# Fitting an antibody to the helices and loops of NifW

The target is the nitrogenase-stabilizing protein NifW from *Exiguobacterium*. Its site poses a mixed chemical problem: oily helical side chains lie beside polar and charged ones. A binder must cover the former while offering hydrogen bonds to any polar groups it takes out of water.

Target sequence: MDKSYFEGHEALIADVYRSFTRQFHALPTHRRTKRQLRNLAFSVIRQARPTYEERTVLYAYFAEFFRAVEEGQDEEIAFYKQIAQ

Starting antibody Fv: VH: QVQLVESGGGVVRPGRSLRLSCAASGFTSGTATVNWVRQAPGKGLEWVAYIDIYFPSIYYRDSVKGRFTISRDDSKNTLYLQMNSLRTEDTAVYYCARRRNLWAYASSGEKLPEVWGLGTTVTVSS VL: DIVMTQSPLSLSVTPGEPASISCRSSQSLLNDEGEIFLDWYLQKPGHSPQLLIYLASNRASGVPDRFSGSGSGTEYTLKISRVEAEDVGVYYCMQLYGNPYTFGQGTKLEIK

Structure prediction before any mutation:
Amino acid sequence: MDKSYFEGHEALIADVYRSFTRQFHALPTHRRTKRQLRNLAFSVIRQARPTYEERTVLYAYFAEFFRAVEEGQDEEIAFYKQIAQ
Amino acid sequence: QVQLVESGGGVVRPGRSLRLSCAASGFTSGTATVNWVRQAPGKGLEWVAYIDIYFPSIYYRDSVKGRFTISRDDSKNTLYLQMNSLRTEDTAVYYCARRRNLWAYASSGEKLPEVWGLGTTVTVSS
Amino acid sequence: DIVMTQSPLSLSVTPGEPASISCRSSQSLLNDEGEIFLDWYLQKPGHSPQLLIYLASNRASGVPDRFSGSGSGTEYTLKISRVEAEDVGVYYCMQLYGNPYTFGQGTKLEIK
């Protein structure tokens, strides 16, 4: 993924990531599964009422972040966390 | 070559403080869930605390909450357990352990092995 | 807190014989997706704990297939089909369904 793809969208990504993080912390341990985290991402994206372009960017962000975490790609994880401030 | 090394244990009187270190090599500690587990002499295992660094959350067992604090120094790839107001019942060998990410359990095989350090001994006595 | 109760607390086994260790939880460890939040550990004498079984029934990498885990709800079993000398140590079940994570008391396995 071209790292510049997210330029201009950092504030949007940060807002949605913050909502995701807050709701993640409200989950009990047994509900912190891959499926539940994916569903949470879809939910917080929808709640932000994004435009079509914004939704596309947000889906790409979470998909790449979850992939990087699952694959143990330390530098990519740090990059995606930095985008979300 | 994934490794964790604990240090900072010692002998102290009740009410004093110690800071344990958990130094990681062969992986970046910022990508893992790390637990502190202790074992009193001749006793079983007792979970103390963990940190999930992806969406950071920190949990402590009730008996240490408010006294123990997890922190990290990314420049040294090291996690710390600050232990204040130590009590005799805190006497134990303290392990840090890199545990697999819980949210990766259901559908994926193990990407990185679970790793435990060798432990560092804390003795709290008068 | 979720209480984990192991039985027996010690057992002595002739090499080549099977062994079975039970773990009971004070509440179900099953989530609504069918995942079971129970792990098994072995602590060999003088060593740190090592993961044997995760999510009740999955062997960790490098664990021999003579180890198996089963169970659901509140009842769980670790089985060793043929005990070997290297299996000596203390076995712990651990729940990670909720905080605080809790261990059973441990089961010491010895060779006759």
């Amino acid at each position: 993924m071209d790292k510049s793809y997210f330029e201009g969208h950092e504030a949007l990504i940060a807002d949605v990531y913050r909502s995701f993080t807050r709701q993640f912390h409200a989950l009990p341990t047994h509900r912190r599964t891959k499926r539940q985290l994916r569903n949470l991402a879809f939910s917080v994206i929808r709640q932000a009422r994004p435009t079509y372009e914004e939704r596309t960017v947000l889906y790409a962000y979470f998909a790449e972040f979850f992939r990087a975490v699952e694959e143990g790609q330390d530098e990519e994880i740090a990059f995606y966390k930095q985008i979300a401030q | 070559q994934v490794q964790l090394v604990e240090s900072g244990g010692g002998v102290v009187r009740p009410g004093r403080s110690l800071r344990l270190s958990c130094a990681a090599s062969g992986f970046t500690s910022g990508t893992a869930t790390v637990n502190w587990v202790r074992q009193a002499p001749g006793k079983g295992l007792e979970w103390v605390a963990y940190i999930d660094i992806y969406f950071p959350s920190i949990y402590y067992r009730d008996s240490v909450k408010g006294r123990f604090t997890i922190s990290r120094d990314d420049s040294k790839n090291t996690l710390y357990l600050q232990m204040n107001s130590l009590r005799t019942e805190d006497t134990a060998v303290y392990y840090c352990a890199r545990r697999r990410n819980l949210w990766a359990y259901a559908s994926s095989g193990e990407k990185l092995p679970e790793v435990w350090g060798l432990g560092t001994t804390v003795t709290v006595s008068s | 807190d979720i209480v984990m109760t192991q039985s027996p607390l010690s057992l002595s086994v002739t090499p080549g014989e099977p062994a079975s260790i039970s773990c009971r939880s004070s509440q179900s460890l099953l989530n609504d997706e069918g995942e079971i939040f129970l792990d098994w550990y072995l602590q060999k004498p003088g060593h740190s704990p090592q993961l044997l079984i995760y999510l009740a029934s999955n062997r960790a990498s490098g664990v021999p297939d003579r180890f198996s885990g089963s169970g659901s709800g509140t009842e769980y079993t670790l089985k060793i089909s043929r005990v070997e000398a290297e299996d000596v140590g203390v076995y712990y079940c651990m729940q990670l369904y909720g905080n605080p994570y809790t261990f059973g008391q441990g089961t010491k396995l010895e060779i006759k």

Numbering is sequential along each chain, and the CDRs are the antibody's binding loops. All structures and binding effects here are computed, and however believable, none has been measured. Each design is compared with its parent, the best design so far.

## Design 1

Heavy-chain Phe27→Arg in CDR-H1, with light-chain Tyr97→His in CDR-L3, is predicted to weaken binding. In the parent, Phe27 only grazes target Asp74, whereas Tyr97 rests against target His30 and hydrogen-bonds to it through backbone and side chain. The variant cannot be placed reliably on the target, so neither change can be singled out. The parent stays.

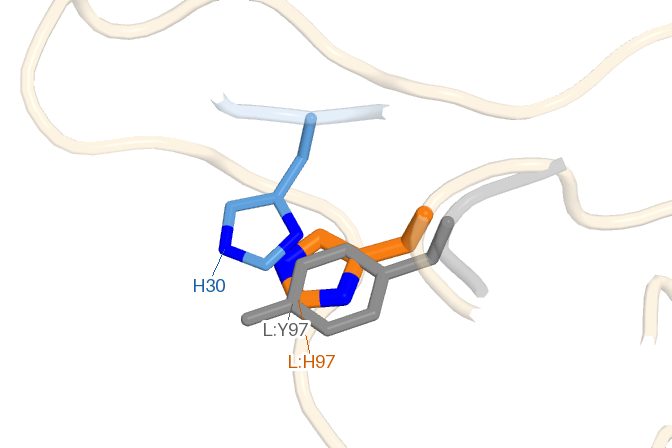
Light-chain Tyr97→His beside target His30, with the old side chain gray, the new one orange and the target's residues blue. The close-ups each come from a single predicted structure, whose polar contacts are dashed; the text follows the consensus of the predictions, so the two can differ.

## Design 2

Two light-chain changes in CDR-L1, Asn31→Asp and Phe37→Arg, are together predicted to impair binding. Both original residues lie against target His30, and Asn31 hydrogen-bonds to its backbone. Charged replacements may suit this close fit poorly, but there is no dependable model of the new complex. Both are dropped.

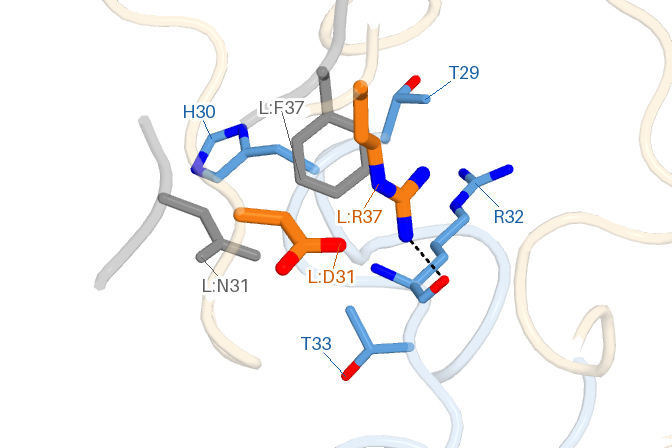
Light-chain Asn31→Asp and Phe37→Arg near target Thr29, His30, Arg32 and Thr33.

## Design 3

Heavy-chain Trp103→Ile in CDR-H3 leaves predicted binding about the same. Isoleucine still touches target Lys34, Leu37 and Val69, but loses Thr33, Phe66 and the backbone hydrogen bonds with Arg32 and Lys34. It gains target Glu70, to which heavy-chain Ser107 now hydrogen-bonds. These gains may offset the losses, and the parent keeps tryptophan.

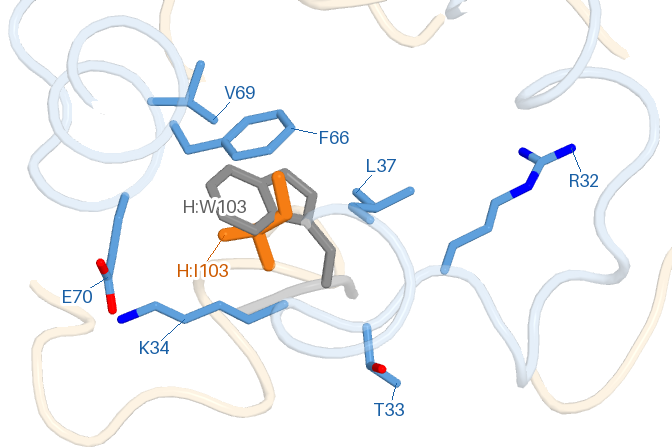
Heavy-chain Trp103→Ile among target residues including Lys34, Leu37, Val69 and Glu70.

## Design 4

With heavy-chain Phe27→His, binding is predicted to be essentially unchanged. The polar ring turns a marginal contact with target Asp74 into a hydrogen bond, but heavy-chain Thr31 loses its own bond to that aspartate. Trading one partner for another plausibly gains little, and the change is not kept.

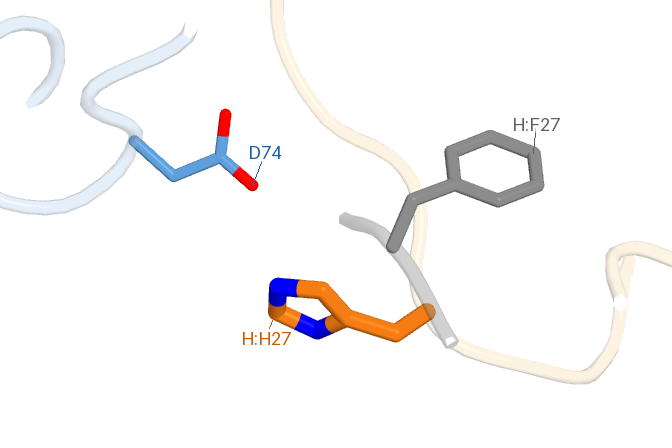
Heavy-chain Phe27→His beside target Asp74.

## Design 5

Light-chain Tyr97→Ser alone is predicted to weaken binding greatly. Serine retains a hydroxyl but lacks the reach and broad ring that tyrosine offers target His30. No trustworthy bound arrangement emerges, so the ring's role is an inference, though the loss belongs to this one change. Tyr97 stays.

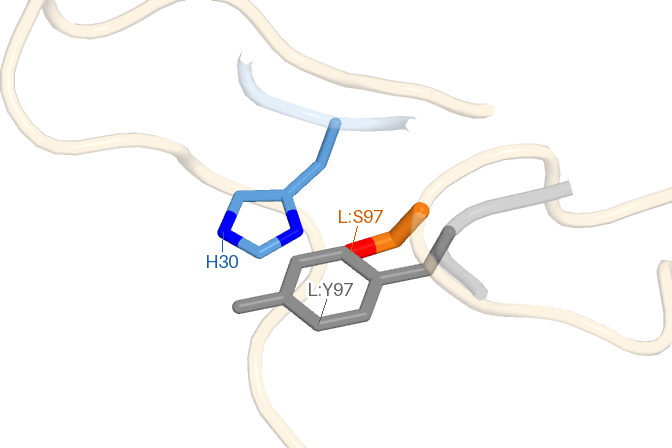
Light-chain Tyr97→Ser beside target His30.

## Design 6

Heavy-chain Tyr54→Leu in CDR-H2 is predicted to strengthen binding. Tyrosine contacts target Val69 and Ile77, with a backbone hydrogen bond to Tyr17. Leucine instead nestles against Phe65 and Val69, and its backbone bonds to Lys81. A compact, branched hydrocarbon may fit this oily patch better, even though nearby hydrogen bonds to target Asp74 and His25 disappear. This design becomes the parent.

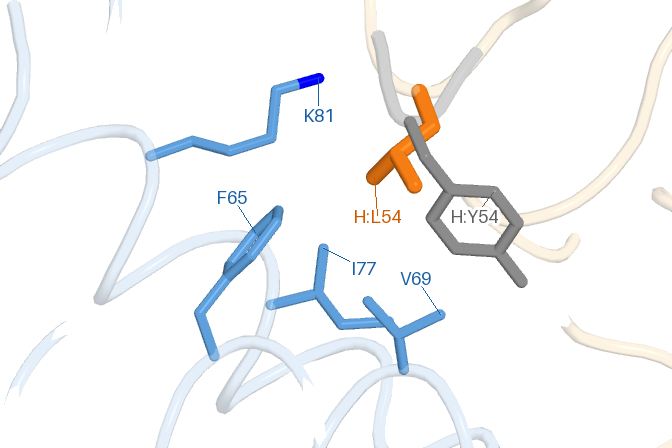
Heavy-chain Tyr54→Leu with target Phe65, Val69, Ile77 and Lys81.

## Design 7

Pairing heavy-chain Phe55→Leu in CDR-H2 with heavy-chain Trp103→Tyr is predicted to improve binding. Leu55 keeps target Phe20 and Phe24, gives up Tyr17, Thr21 and Phe65, and adds a backbone hydrogen bond to His25. Tyr103 keeps target Thr33 and Leu37 while exchanging Val69 for Phe24 and Arg32. Both changes carry forward, although this comparison cannot divide the credit.

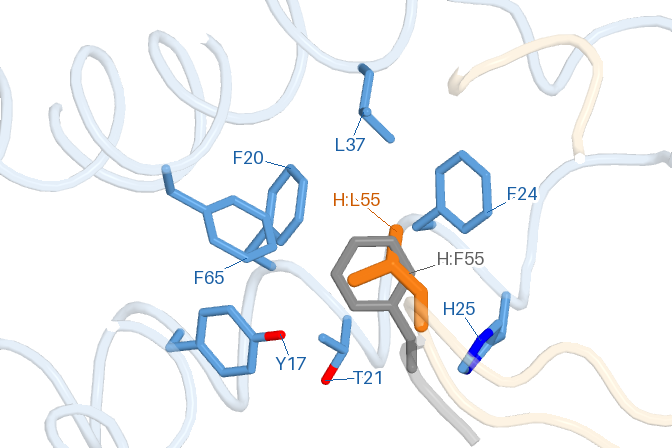
Heavy-chain Phe55→Leu among target residues including Tyr17, Phe20, Phe24, His25 and Phe65.

## Design 8

Heavy-chain Pro56→Gly in CDR-H2 is predicted to strengthen binding. Either residue merely brushes target His25, but with glycine the backbone of neighboring heavy-chain Ser57 hydrogen-bonds to that histidine. Removing proline's constraining ring may let the loop settle more favorably, an example of how a residue can act through its neighbor. Glycine joins the parent.

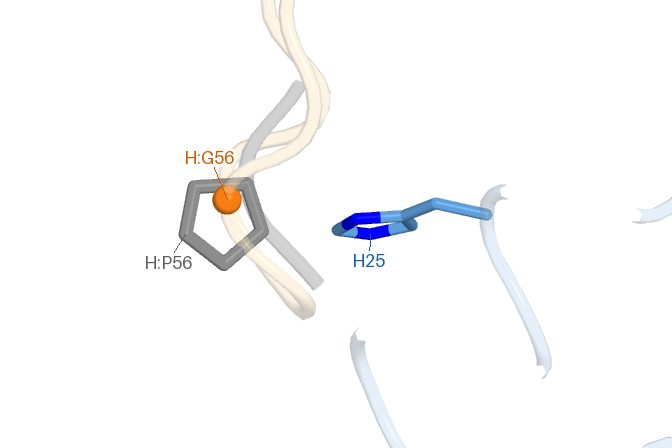
Heavy-chain Pro56→Gly beside target His25.

## Design 9

Heavy-chain Leu55→Phe and, in CDR-L3, light-chain Asn99→Glu are jointly predicted to improve binding. The restored phenylalanine lets go of target His25 but gains Tyr17 alongside Phe20, Phe24 and Phe65, an aromatic cluster well suited to another ring. Glu99 hydrogen-bonds to target Thr29, which the shorter asparagine scarcely reaches in the parent. Either change or both could be responsible, and both are kept.

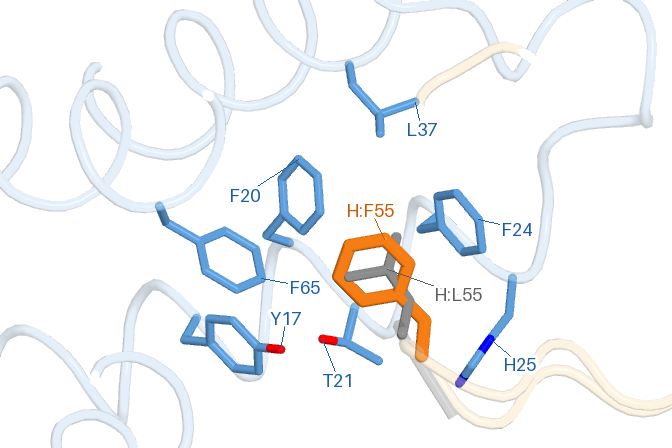
Heavy-chain Leu55→Phe among target residues including Tyr17, Phe20, Phe24 and Phe65.

## Design 10

Combining heavy-chain Tyr103→Trp with light-chain Tyr97→Gln is predicted to impair binding severely. Tryptophan touches the same target residues as Tyr103. Gln97 keeps its packing and its backbone-to-backbone bond with target His30, but loses tyrosine's other hydrogen bonds there. That loss may contribute, although the pair does not isolate it. A new salt bridge from light-chain Glu99 to target Arg32 is not enough to compensate, and the parent stands.

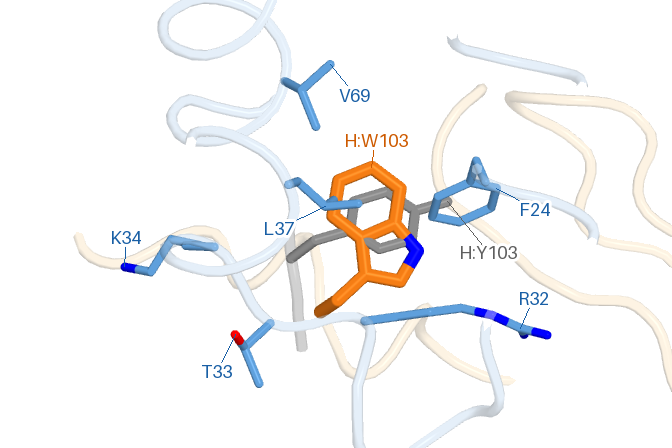
Heavy-chain Tyr103→Trp with target Phe24, Arg32, Thr33, Lys34, Leu37 and Val69.

## Design 11

Heavy-chain Ala104→Arg in CDR-H3, together with light-chain Glu99→Thr, is predicted to weaken binding. Alanine hardly meets the target, while arginine lies against target Glu70 without forming a salt bridge. Thr99 loses the hydrogen bond to target Thr29. The cost could come from that missing bond, from accommodating a bulky charge, or from both. Neither change is adopted.

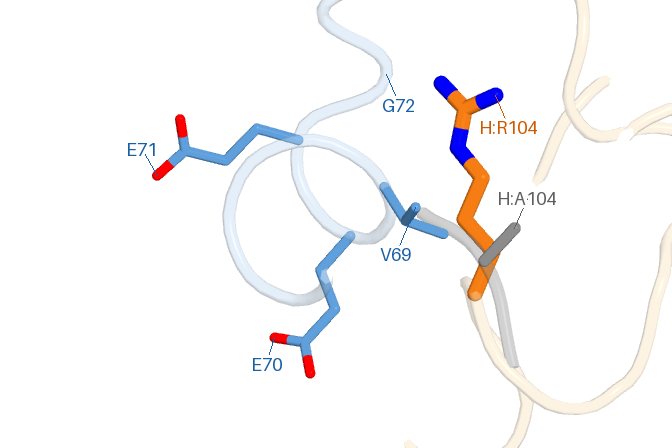
Heavy-chain Ala104→Arg near target Val69, Glu70, Glu71 and Gly72.

## Design 12

When heavy-chain Leu54→Met accompanies heavy-chain Ala104→Arg, the pair is predicted to weaken binding sharply. Methionine preserves contact with target Phe65 and Val69 and the backbone bond to Lys81, while shifting some packing from Lys81 to Ile77. Arg104 now meets target Val69, a nonpolar partner for a charged side chain. Arginine is a suspect here and in design 11, but is never tested alone. The parent is retained.

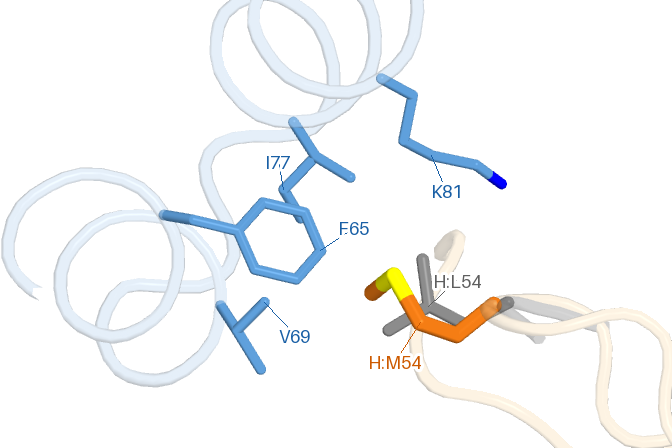
Heavy-chain Leu54→Met with target Phe65, Val69, Ile77 and Lys81.

## Design 13

On its own, heavy-chain Tyr103→Trp is predicted to impair binding. Tryptophan holds target Arg32, Thr33, Leu37 and Val69 but loses Phe24, and heavy-chain Ser57 loses a hydrogen bond to target His25. The smaller ring seems to fit this parent better, so tyrosine stays. The steeper predicted decline in design 10 suggests that light-chain Gln97 carries an additional cost.

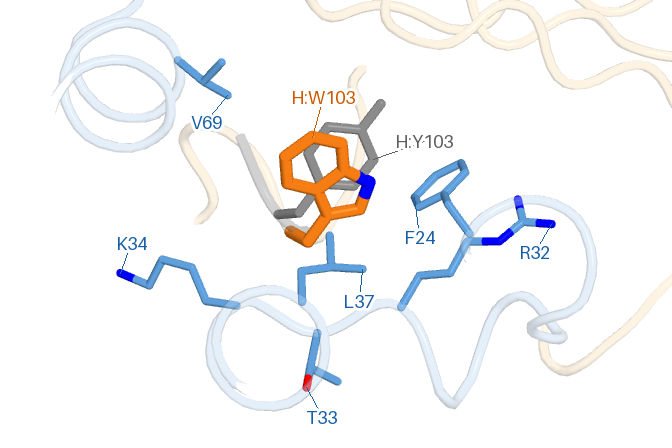
Heavy-chain Tyr103→Trp among target Phe24, Arg32, Thr33, Lys34, Leu37 and Val69.

## Design 14

Heavy-chain Asp52→Met in CDR-H2 is predicted to weaken binding. Both side chains touch target Phe24, where methionine might seem the more natural partner. Contacts elsewhere are both gained and lost, and do not clearly explain the result. Aspartate, which may help shape the loop, is kept.

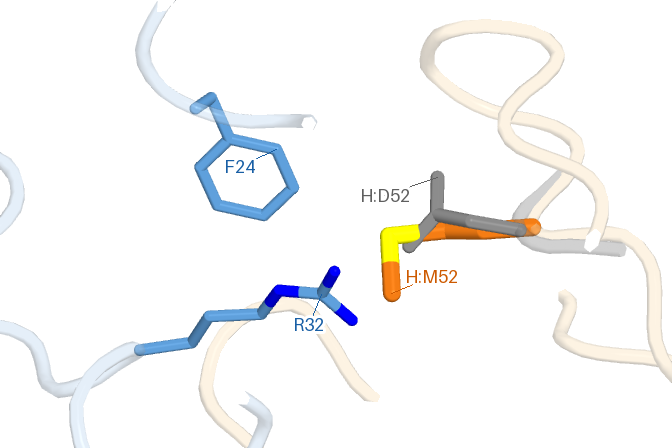
Heavy-chain Asp52→Met near target Phe24 and Arg32.

## Design 15

Heavy-chain Asp52→Ser, with heavy-chain Tyr105→Ser in CDR-H3, is predicted to impair binding greatly. Ser52 loses target Phe24 and finds no stable replacement. Ser105 gives up tyrosine's contact with target Gly72 and only skims Glu70. Shrinking both side chains probably leaves the interface less well filled, though their separate effects are unknown. Both changes are discarded.

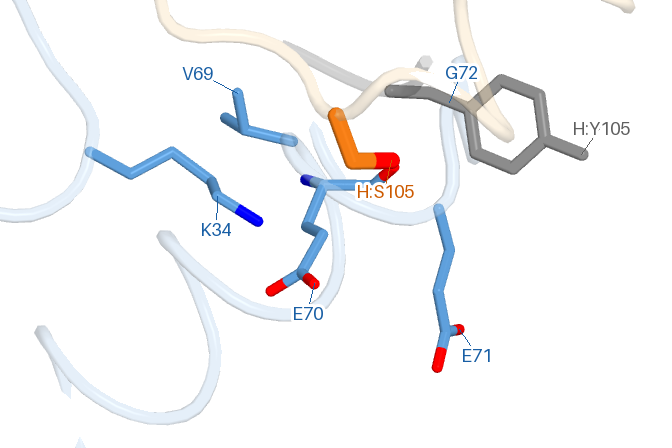
Heavy-chain Tyr105→Ser near target Lys34, Val69, Glu70, Glu71 and Gly72.

## Design 16

Light-chain Glu33→Ser in CDR-L1 and light-chain Leu96→Ser in CDR-L3 are predicted to make little difference to binding. Glu33 hydrogen-bonds to target Thr33 and lies against it and Arg35, whereas Ser33 hydrogen-bonds to Arg35. Position 96 remains at the fringe, near target Thr29. One polar contact may substitute for another, and the parent is unchanged.

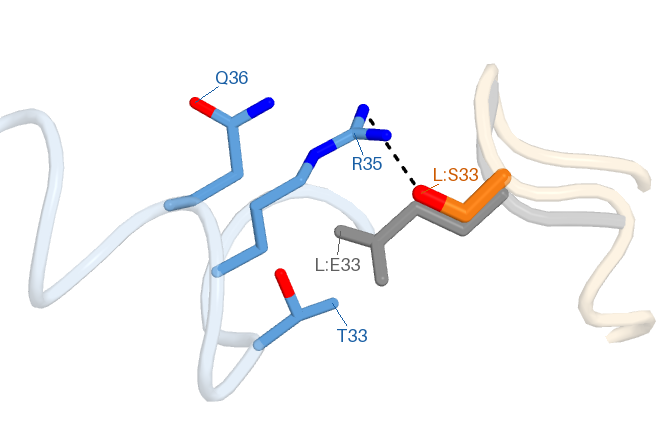
Light-chain Glu33→Ser with target Thr33, Arg35 and Gln36.

## What this target wants from a binder

Design 9 ranks highest and is predicted to bind far better than the start. It differs by heavy-chain Tyr54→Leu, Pro56→Gly and Trp103→Tyr, and light-chain Asn99→Glu.

Its sequence: VH: QVQLVESGGGVVRPGRSLRLSCAASGFTSGTATVNWVRQAPGKGLEWVAYIDILFGSIYYRDSVKGRFTISRDDSKNTLYLQMNSLRTEDTAVYYCARRRNLYAYASSGEKLPEVWGLGTTVTVSS VL: DIVMTQSPLSLSVTPGEPASISCRSSQSLLNDEGEIFLDWYLQKPGHSPQLLIYLASNRASGVPDRFSGSGSGTEYTLKISRVEAEDVGVYYCMQLYGEPYTFGQGTKLEIK

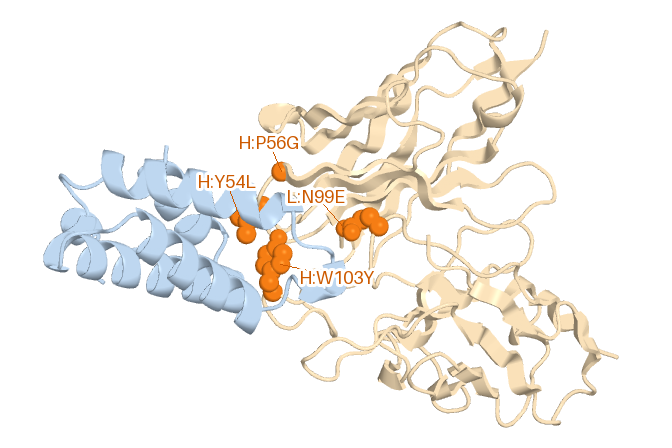
The whole final complex, with the target pale blue, the binder pale orange and side chains that differ from the start as orange spheres.

On the heavy chain, the predictions favor hydrophobic side chains of suitable shape. Leu54 covers target Phe65 and Val69, and Tyr103 spans target Phe24, Leu37 and Val69. Phe55 meets the target's aromatic cluster, although its advantage over leucine is never isolated. Around these, they favor flexible glycine at 56 and aspartate at 52.

On the light chain, they favor surrounding target His30 with aromatic, hydrogen-bonding Tyr97, supported by Asn31 and Phe37. Glu99 and Tyr101 supply hydrogen bonds to target Thr29.

The predictions argue against replacing light-chain Tyr97 or heavy-chain Asp52, or putting charges at light-chain 31 and 37 together. Arginine at heavy-chain 104 and serine at 105 also warrant caution, though the evidence comes only from paired changes.